User: The target is a surface-adhesin E family protein from an unclassified Burkholderia.

Target sequence: MKRLFAPVLVSMVLVGTAHSANWQELTRGDHVRLLVDLGSMKFDSAGFVRAWVKWEYDSPQTWTENIRYKTKVVQYNIDCRGGRFDNPAGYIYRSDGTVATSWDLPSPMKSIVPDSVADVVTTGLCAGSR

Starting nanobody, numbered sequentially along the chain: QVQLQESGGGLVQAGGSLRLSCAVSGSLDDIETMGWYRQAPGKQREFVASIAFNGYKDYRDSVKGRFTISRDNAKNTVYLQMNSLKPEDTAVYYCNALTEEGLGTFEVYDYWGQGTQVTVSS

Modelled complex:
């Protein structure tokens, strides 16, 4: 029963209210799960989707040699029709919940590579936005 | 699958400079962190520098101010500019990549190059 994507889609059709964070599981690996914040998810008329995606690892991971983290929260800006995306902002959290590093910088849109992490994430989010 | 190939090593006098390059097969956009490690004969492999996809850079203390890591996503290449080289910097330098796979796991995997020799004569 690992393919339970359908319940997330119902929540995404509610329009007209500002939402507090509403983290729903998007998918998982053996030692990590990925969640999307349905409460802040946005769609625009040009076919773009913007959402925050969170990685929750079972144990600390290495960002760089001097940064260990357990949670990664990354903003996705997705051109669903063009098959491109970027990650304009993100936060890397230590095990104690403090911010280890972050970014808030424009980046070039890049192609979604088949079977990549981006492919899995954007497929789920673009299906919900159609 | 990611493949890494280092170049730019060689022999240089103390105080000199070298620029190491690491060519990546495929796109850097799929790689979260790139780094350089080194191993001198009879010693364990040690961290030198790393650069995350968000531009955050990390350095071993003994190379701070002398070495600069950078990445050029258009060329799928990571560089290590090594200035003010010392005999203690003599080692085989290895390129490393940390990447996350999407196929069923979302696990982080290490990839390593074959290394390039840097020799700094006194």
């Amino acid at each position: 029963m690992k393919r339970l994507f359908a319940p997330v889609l119902v929540s995404m059709v509610l329009v007209g209210t500002a939402h507090s964070a509403n983290w729903q599981e998007l998918t998982r690996g053996d030692h990590v799960r990925l969640l999307v914040d349905l409460g802040s998810m946005k769609f625009d008329s040009a076919g773009f989707v913007r959402a925050w995606v969170k990685w929750e690892y079972d144990s600390p991971q290495t960002w760089t040699e001097n940064i260990r983290y357990k949670t990664k929260v990354v903003q996705y800006n997705i051109d669903c029709r063009g098959g491109r995306f970027d990650n304009p902002a993100g936060y890397i959290y230590r095990s104690d919940g403090t911010v280890a590093t972050s970014w808030d910088l424009p980046s070039p849109m890049k192609s979604i590579v088949p079977d990549s992490v981006a492919d899995v994430v954007t497929t789920g989010l673009c299906a919900g936005s159609r | 699958q990611v493949q890494l190939q280092e170049s730019g090593g060689g022999l240089v006098q103390a105080g000199g400079s070298l620029r190491l390059s690491c060519a990546v097969s495929g796109s850097l956009d799929d790689i979260e962190t790139m780094g350089w490690y080194r191993q001198a004969p009879g010693k364990q492999r040690e961290f030198v520098a790393s650069i995350a996809f968000n531009g955050y850079k990390d350095y071993r203390d003994s190379v701070k101010g002398r070495f600069t890591i950078s990445r050029d996503n258009a060329k799928n290449t990571v560089y290590l500019q090594m200035n003010s080289l010392k005999p203690e910097d003599t080692a085989v330098y290895y390129c490393n990549a940390l990447t996350e796979e999407g196929l069923g796991t979302f696990e982080v995997y290490d990839y390593w190059g074959q290394g390039t020799q840097v020799t700094v004569s006194s």

Every structure and binding verdict here comes from computation, not experiment.

How does swapping glutamate 32 to leucine and alanine 52 to leucine fare?

Reply: The mutant ranks lower than the starting design, our reference. Glu32 in CDR1 forms a salt bridge with target Lys72, and Ala52 in CDR2 rests against target Trp63. The mutant has no reliable pose, so lost charge pairing and crowding are both possible causes.

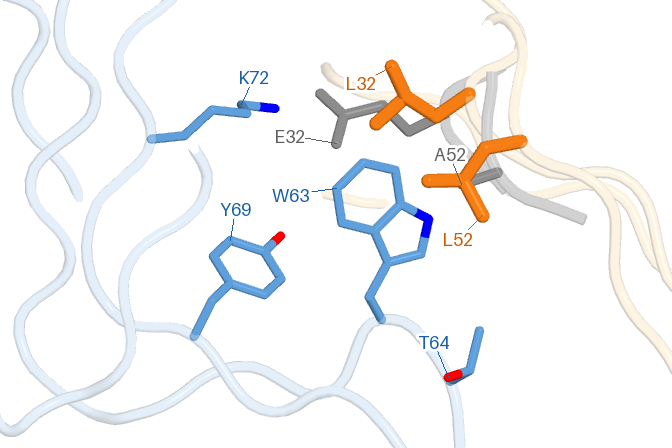
Glutamate 32 to leucine and alanine 52 to leucine near target Trp63 and Lys72, with old side chains gray, new ones orange and target residues blue. Only one of the repeated predictions is pictured each time, with dashes for its possible hydrogen bonds; the text goes by what most predictions agree on, which may be fewer bonds.

User: What about tyrosine 56 to arginine with leucine 98 to proline?

Reply: The pair is predicted to be very damaging. Tyr56 in CDR2 lies against target Thr64 and Ile67, while Leu98 in CDR3 grazes target Thr62. No dependable pose emerges, perhaps because proline distorts CDR3.

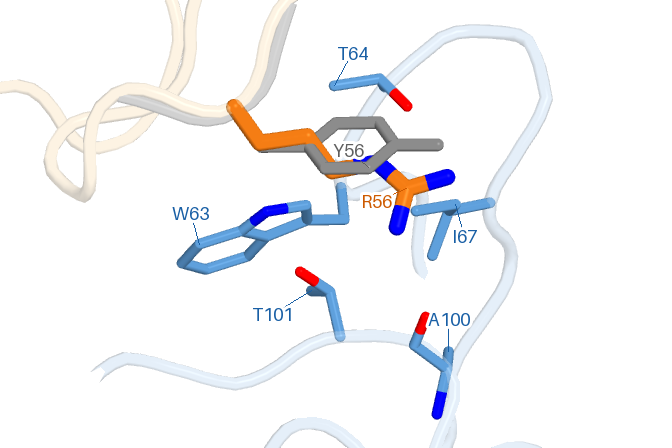
Tyrosine 56 to arginine, overlaid on the reference pose near target Thr64 and Ile67.

User: And threonine 33 to valine?

Reply: It is predicted to be tolerated, and the reference stays. This CDR1 residue trades a hydrogen bond to the target's Trp63 backbone for packing on Trp63 and Thr64, suggesting its hydroxyl is dispensable.

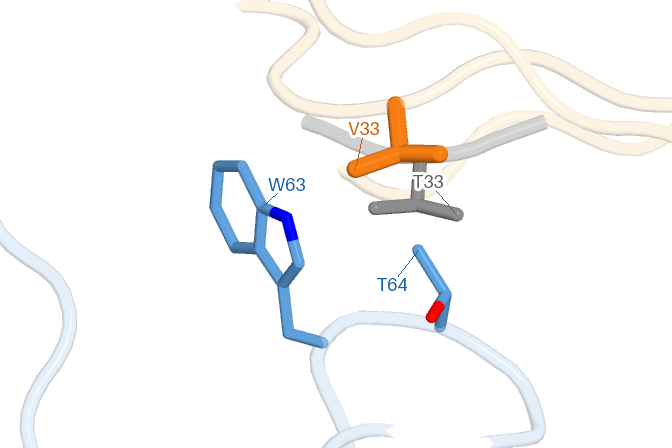
Threonine 33 to valine beside target Trp63 and Thr64.

User: Aspartate 58 to serine?

Reply: This underperforms in silico. Asp58 in CDR2 hydrogen-bonds to target Thr64 and Asn66. The mutant's placement is uncertain, but serine may be too short to maintain that network.

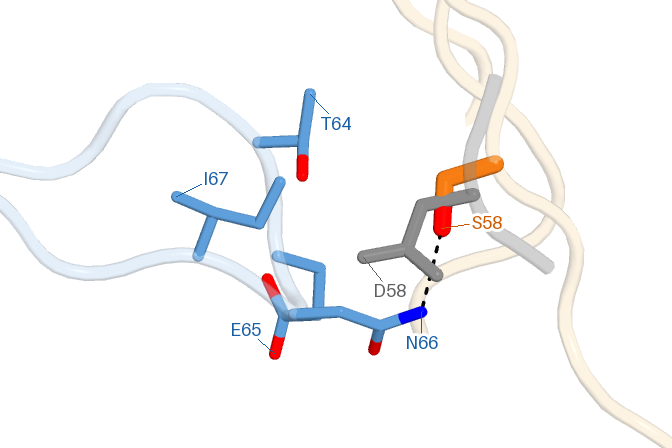
Aspartate 58 to serine near target Thr64 and Asn66.

User: Leucine 103 to isoleucine?

Reply: The swap is predicted to be harmless, though it is not kept. Both similarly sized side chains rest against target Asp115 from CDR3.

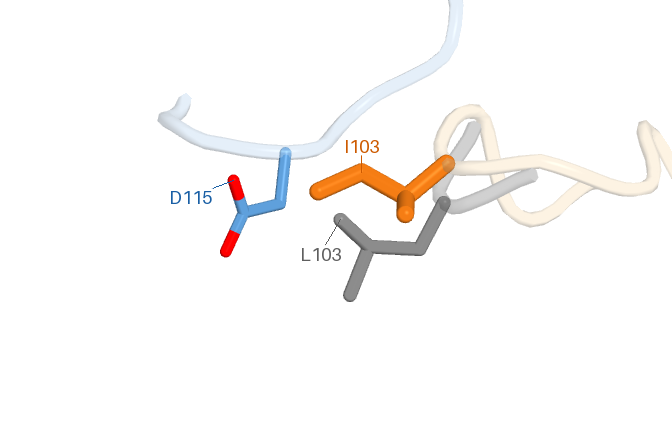
Leucine 103 to isoleucine beside target Asp115.

User: How about phenylalanine 53 to glycine with aspartate 58 to histidine?

Reply: That ranks far lower, with no trustworthy pose. Glycine removes a CDR2 ring that contacts target Trp63 and Trp103, while histidine probably disrupts the hydrogen bonds of binder Asp58. Their effects cannot be separated.

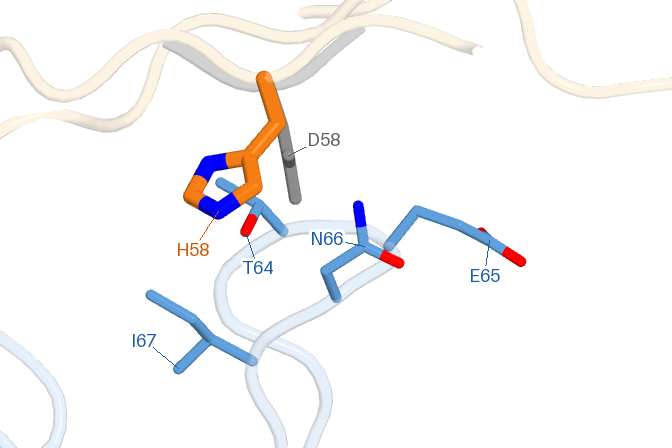
Aspartate 58 to histidine, overlaid on the reference pose near target Thr64 and Asn66.

User: Glutamate 100 to proline?

Reply: It is predicted to be harmful. Glu100 in CDR3 hydrogen-bonds to target Trp55 and pairs with target Lys72. Proline's side chain can do neither and may bend the loop, although the mutant's pose is unresolved.

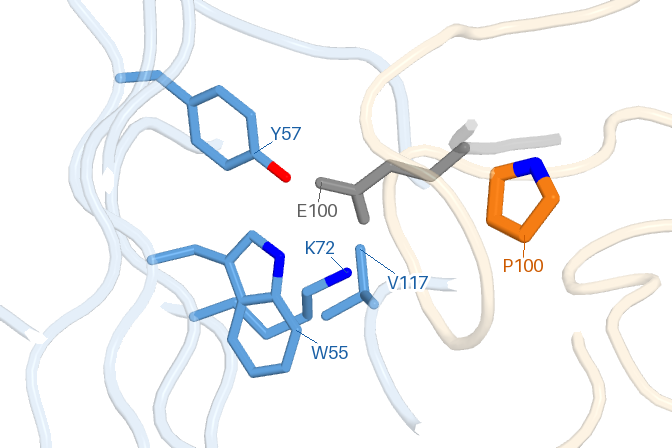
Glutamate 100 to proline near target Trp55 and Lys72.

User: Threonine 33 to aspartate with tyrosine 56 to proline?

Reply: This mutant underperforms badly in silico and cannot be placed confidently. Aspartate puts a charge where threonine meets target Trp63, and proline removes the ring lying on target Ile67. Either the charge or a strained CDR2 backbone could be responsible.

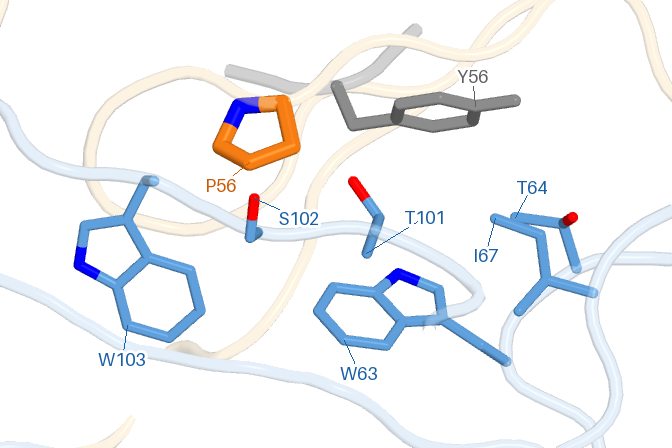
Tyrosine 56 to proline near target Trp63, Thr64 and Ile67.

User: Aspartate 58 to glycine?

Reply: It ranks lower, without a settled pose. Glycine has no side chain to offer target Thr64 and Asn66. As with serine, the missing carboxylate is the likely cause.

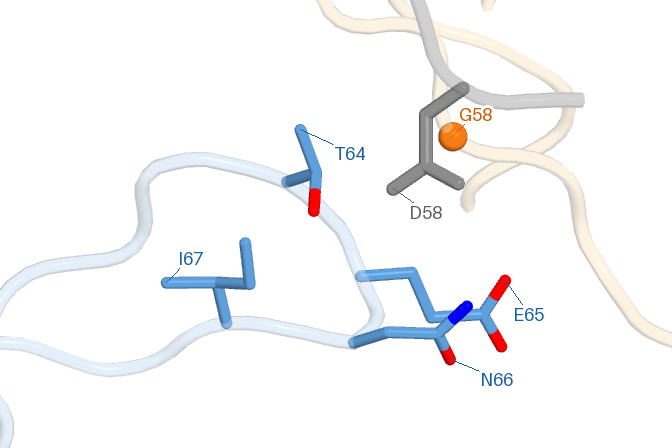
Aspartate 58 to glycine near target Thr64 and Asn66.

User: What about asparagine 54 to phenylalanine with threonine 105 to serine?

Reply: The pair is predicted to be advantageous and becomes the reference. Phe54 in CDR2 meets target Trp63 and Trp103 as asparagine does, but a ring plausibly suits those aromatics better. Ser105 in CDR3, like threonine, only brushes target Gly29, Asp30 and Val32. Elsewhere, binder Asp30 gains contacts with target Ser116 and Val117, while binder Asp29 leaves target Lys110. Neither swap can be credited alone.

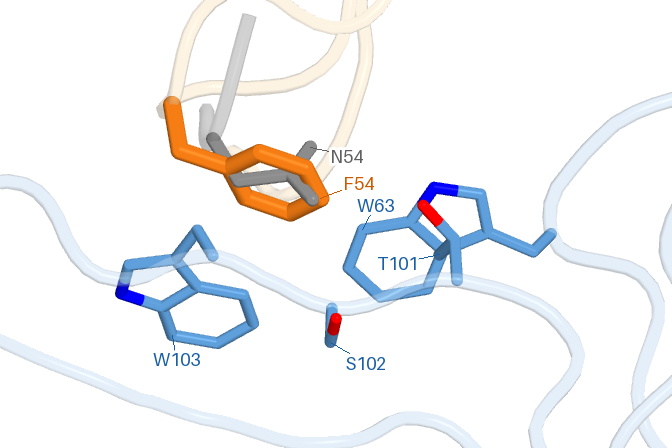
Asparagine 54 to phenylalanine beside target Trp63 and Trp103.

User: Threonine 33 to tyrosine?

Reply: It ranks lower than the new reference. Both residues touch target Trp63, but binder Asp30 loses its new contacts and binder Asp29 returns to target Lys110. Since valine is tolerated in the starting design, tyrosine's bulk may be shifting CDR1.

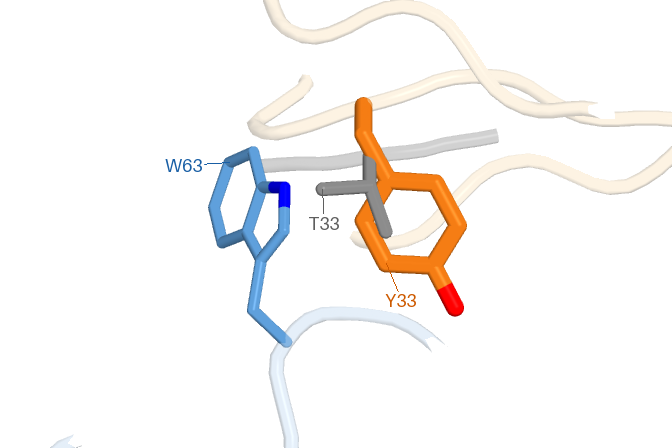
Threonine 33 to tyrosine beside target Trp63.

User: Glutamate 107 to arginine?

Reply: The swap is predicted to be damaging. Glu107 in CDR3 sits near the like charge of target Asp30 but hydrogen-bonds to target His31. Arginine finds no lasting partner here. Binder Phe106 also loses target Val120, and binder Asp30 loses target Ser116 and Val117, which may outweigh any relief from repulsion.

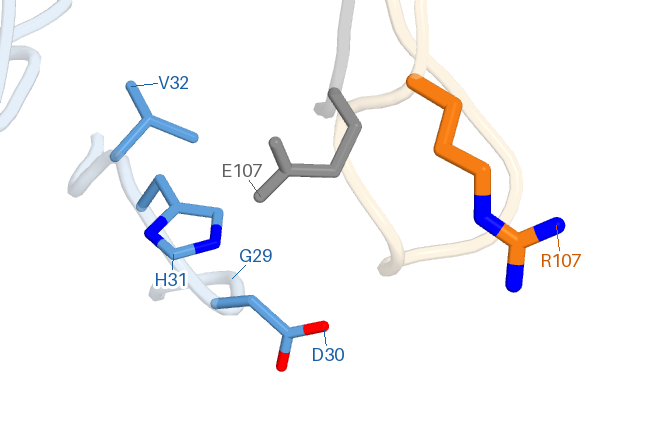
Glutamate 107 to arginine near target Asp30 and His31.

User: Aspartate 29 to tyrosine?

Reply: This outperforms the reference in silico and replaces it. In CDR1, aspartate touches target Val113, whereas tyrosine also reaches Ser116, probably covering that loop better. Hydrogen bonds also appear between binder Glu100 and target Tyr57, and between the backbones of binder Ser105 and target Asp30.

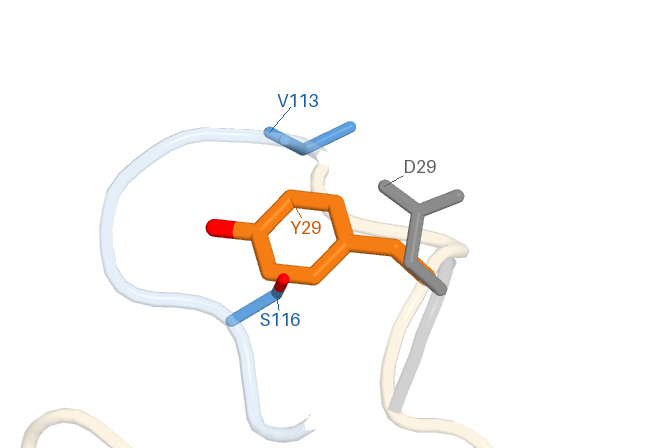
Aspartate 29 to tyrosine beside target Val113 and Ser116.

User: The binder's aspartate 30 to isoleucine, with aspartate 58 to leucine?

Reply: Together they are predicted to be very harmful, leaving no convincing pose. Asp30 in CDR1 hydrogen-bonds to the target's Val117 backbone, and Asp58 to target Thr64 and Asn66. Hydrocarbon side chains cannot make such bonds, though position 30's share of the loss is unknown.

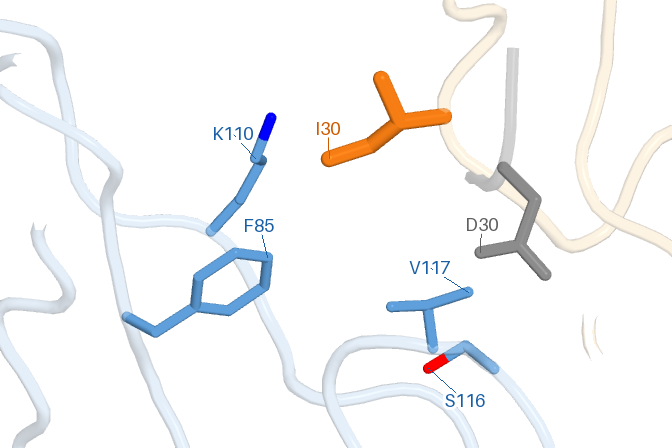
Aspartate 30 to isoleucine, overlaid on the reference pose near target Ser116 and Val117.

User: Glycine 102 to alanine with glutamate 107 to arginine?

Reply: The combination is predicted to be helpful, and both swaps join the reference. Gly102 in CDR3 only skims the target, whereas alanine's methyl rests on target Val117. Arg107 now forms a salt bridge with target Asp30, replacing a repulsion. Because arginine alone underperforms in an earlier reference, its fit may depend on Ala102, Tyr29 or both.

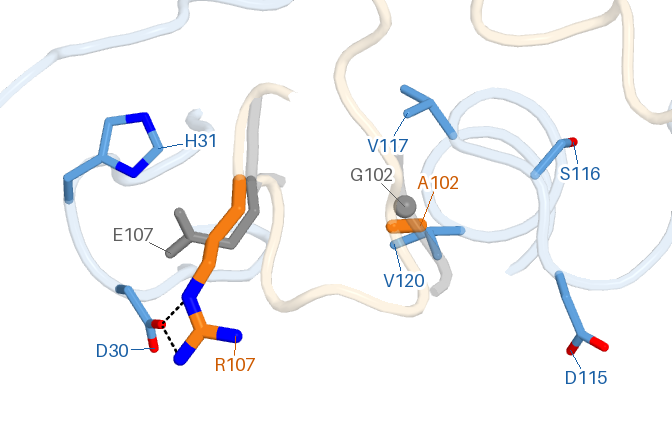
Glycine 102 to alanine and glutamate 107 to arginine near target Val117 and Asp30.

User: Tyrosine 56 to alanine with leucine 98 to lysine?

Reply: The mutant ranks about level and is not kept. Alanine gives up tyrosine's packing on target Thr64 and Ile67, while position 98 stays peripheral. New contacts, including binder Ala102 with target Val120, may compensate.

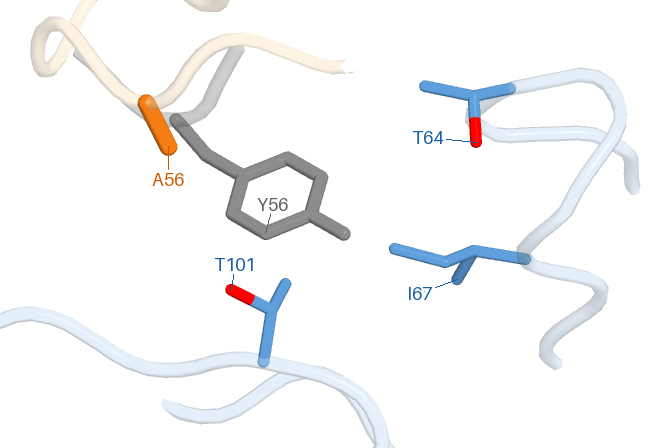
Tyrosine 56 to alanine near target Thr64, Ile67 and Thr101.

User: Tyrosine 56 to alanine with lysine 57 to threonine?

Reply: These CDR2 swaps are predicted to be tolerated, leaving the reference unchanged. Ala56 loses the same packing and merely grazes target Thr101, while neither residue at 57 holds a target contact. The ring at 56 therefore seems dispensable.

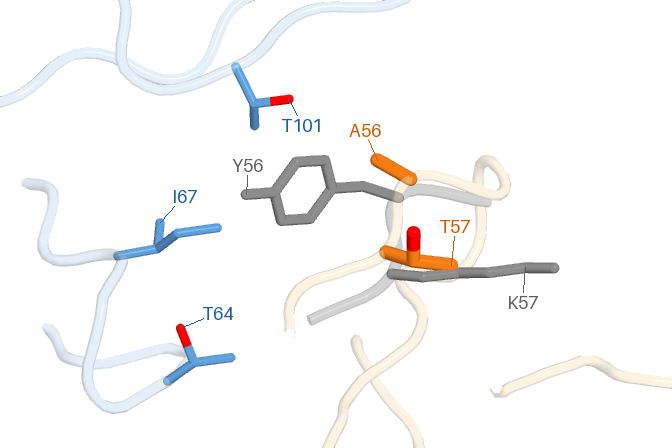
Tyrosine 56 to alanine and lysine 57 to threonine near target Thr64, Ile67 and Thr101.

User: Which design ranks highest overall?

Reply: The current reference, which ranks far higher than the start. It carries aspartate 29 to tyrosine, asparagine 54 to phenylalanine, glycine 102 to alanine, threonine 105 to serine and glutamate 107 to arginine.

Final sequence: QVQLQESGGGLVQAGGSLRLSCAVSGSLYDIETMGWYRQAPGKQREFVASIAFFGYKDYRDSVKGRFTISRDNAKNTVYLQMNSLKPEDTAVYYCNALTEEALGSFRVYDYWGQGTQVTVSS

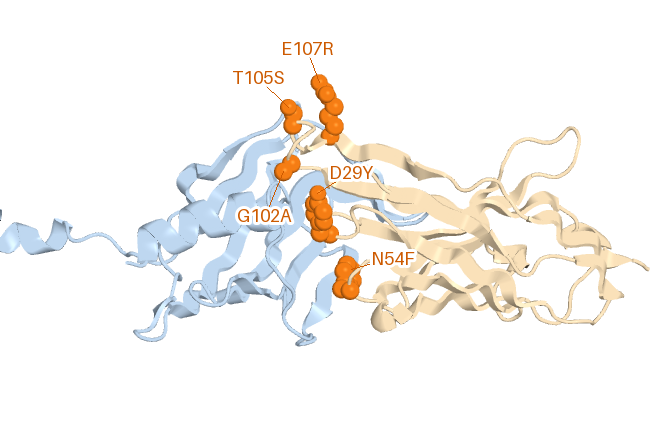
The final complex, with the target pale blue, the binder pale orange and side chains that differ from the start as orange spheres.

User: What does this target want from a binder?

Reply: The predictions favor aromatic rings at binder positions 53 and 54 against target Trp63 and Trp103, with a compact residue at 33. They favor acidic side chains around that patch: Asp58 for target Thr64 and Asn66, Glu32 and Glu100 for target Lys72, and Asp30 for the target's Val117 backbone.

Further packing comes from Tyr29 on target Val113 and Ser116, Ala102 on target Val117, and Phe106 on target Val32, Leu34, Val117 and Val120. Arg107 is favored where it can pair with target Asp30. Several of these preferences rest on paired swaps or modelled contacts alone.

Positions 56, 57, 98 and 103 appear to allow some variation. The predictions argue against replacing Asp58, adding bulk at 33 and placing proline at 100, and less certainly against proline at 56 or 98.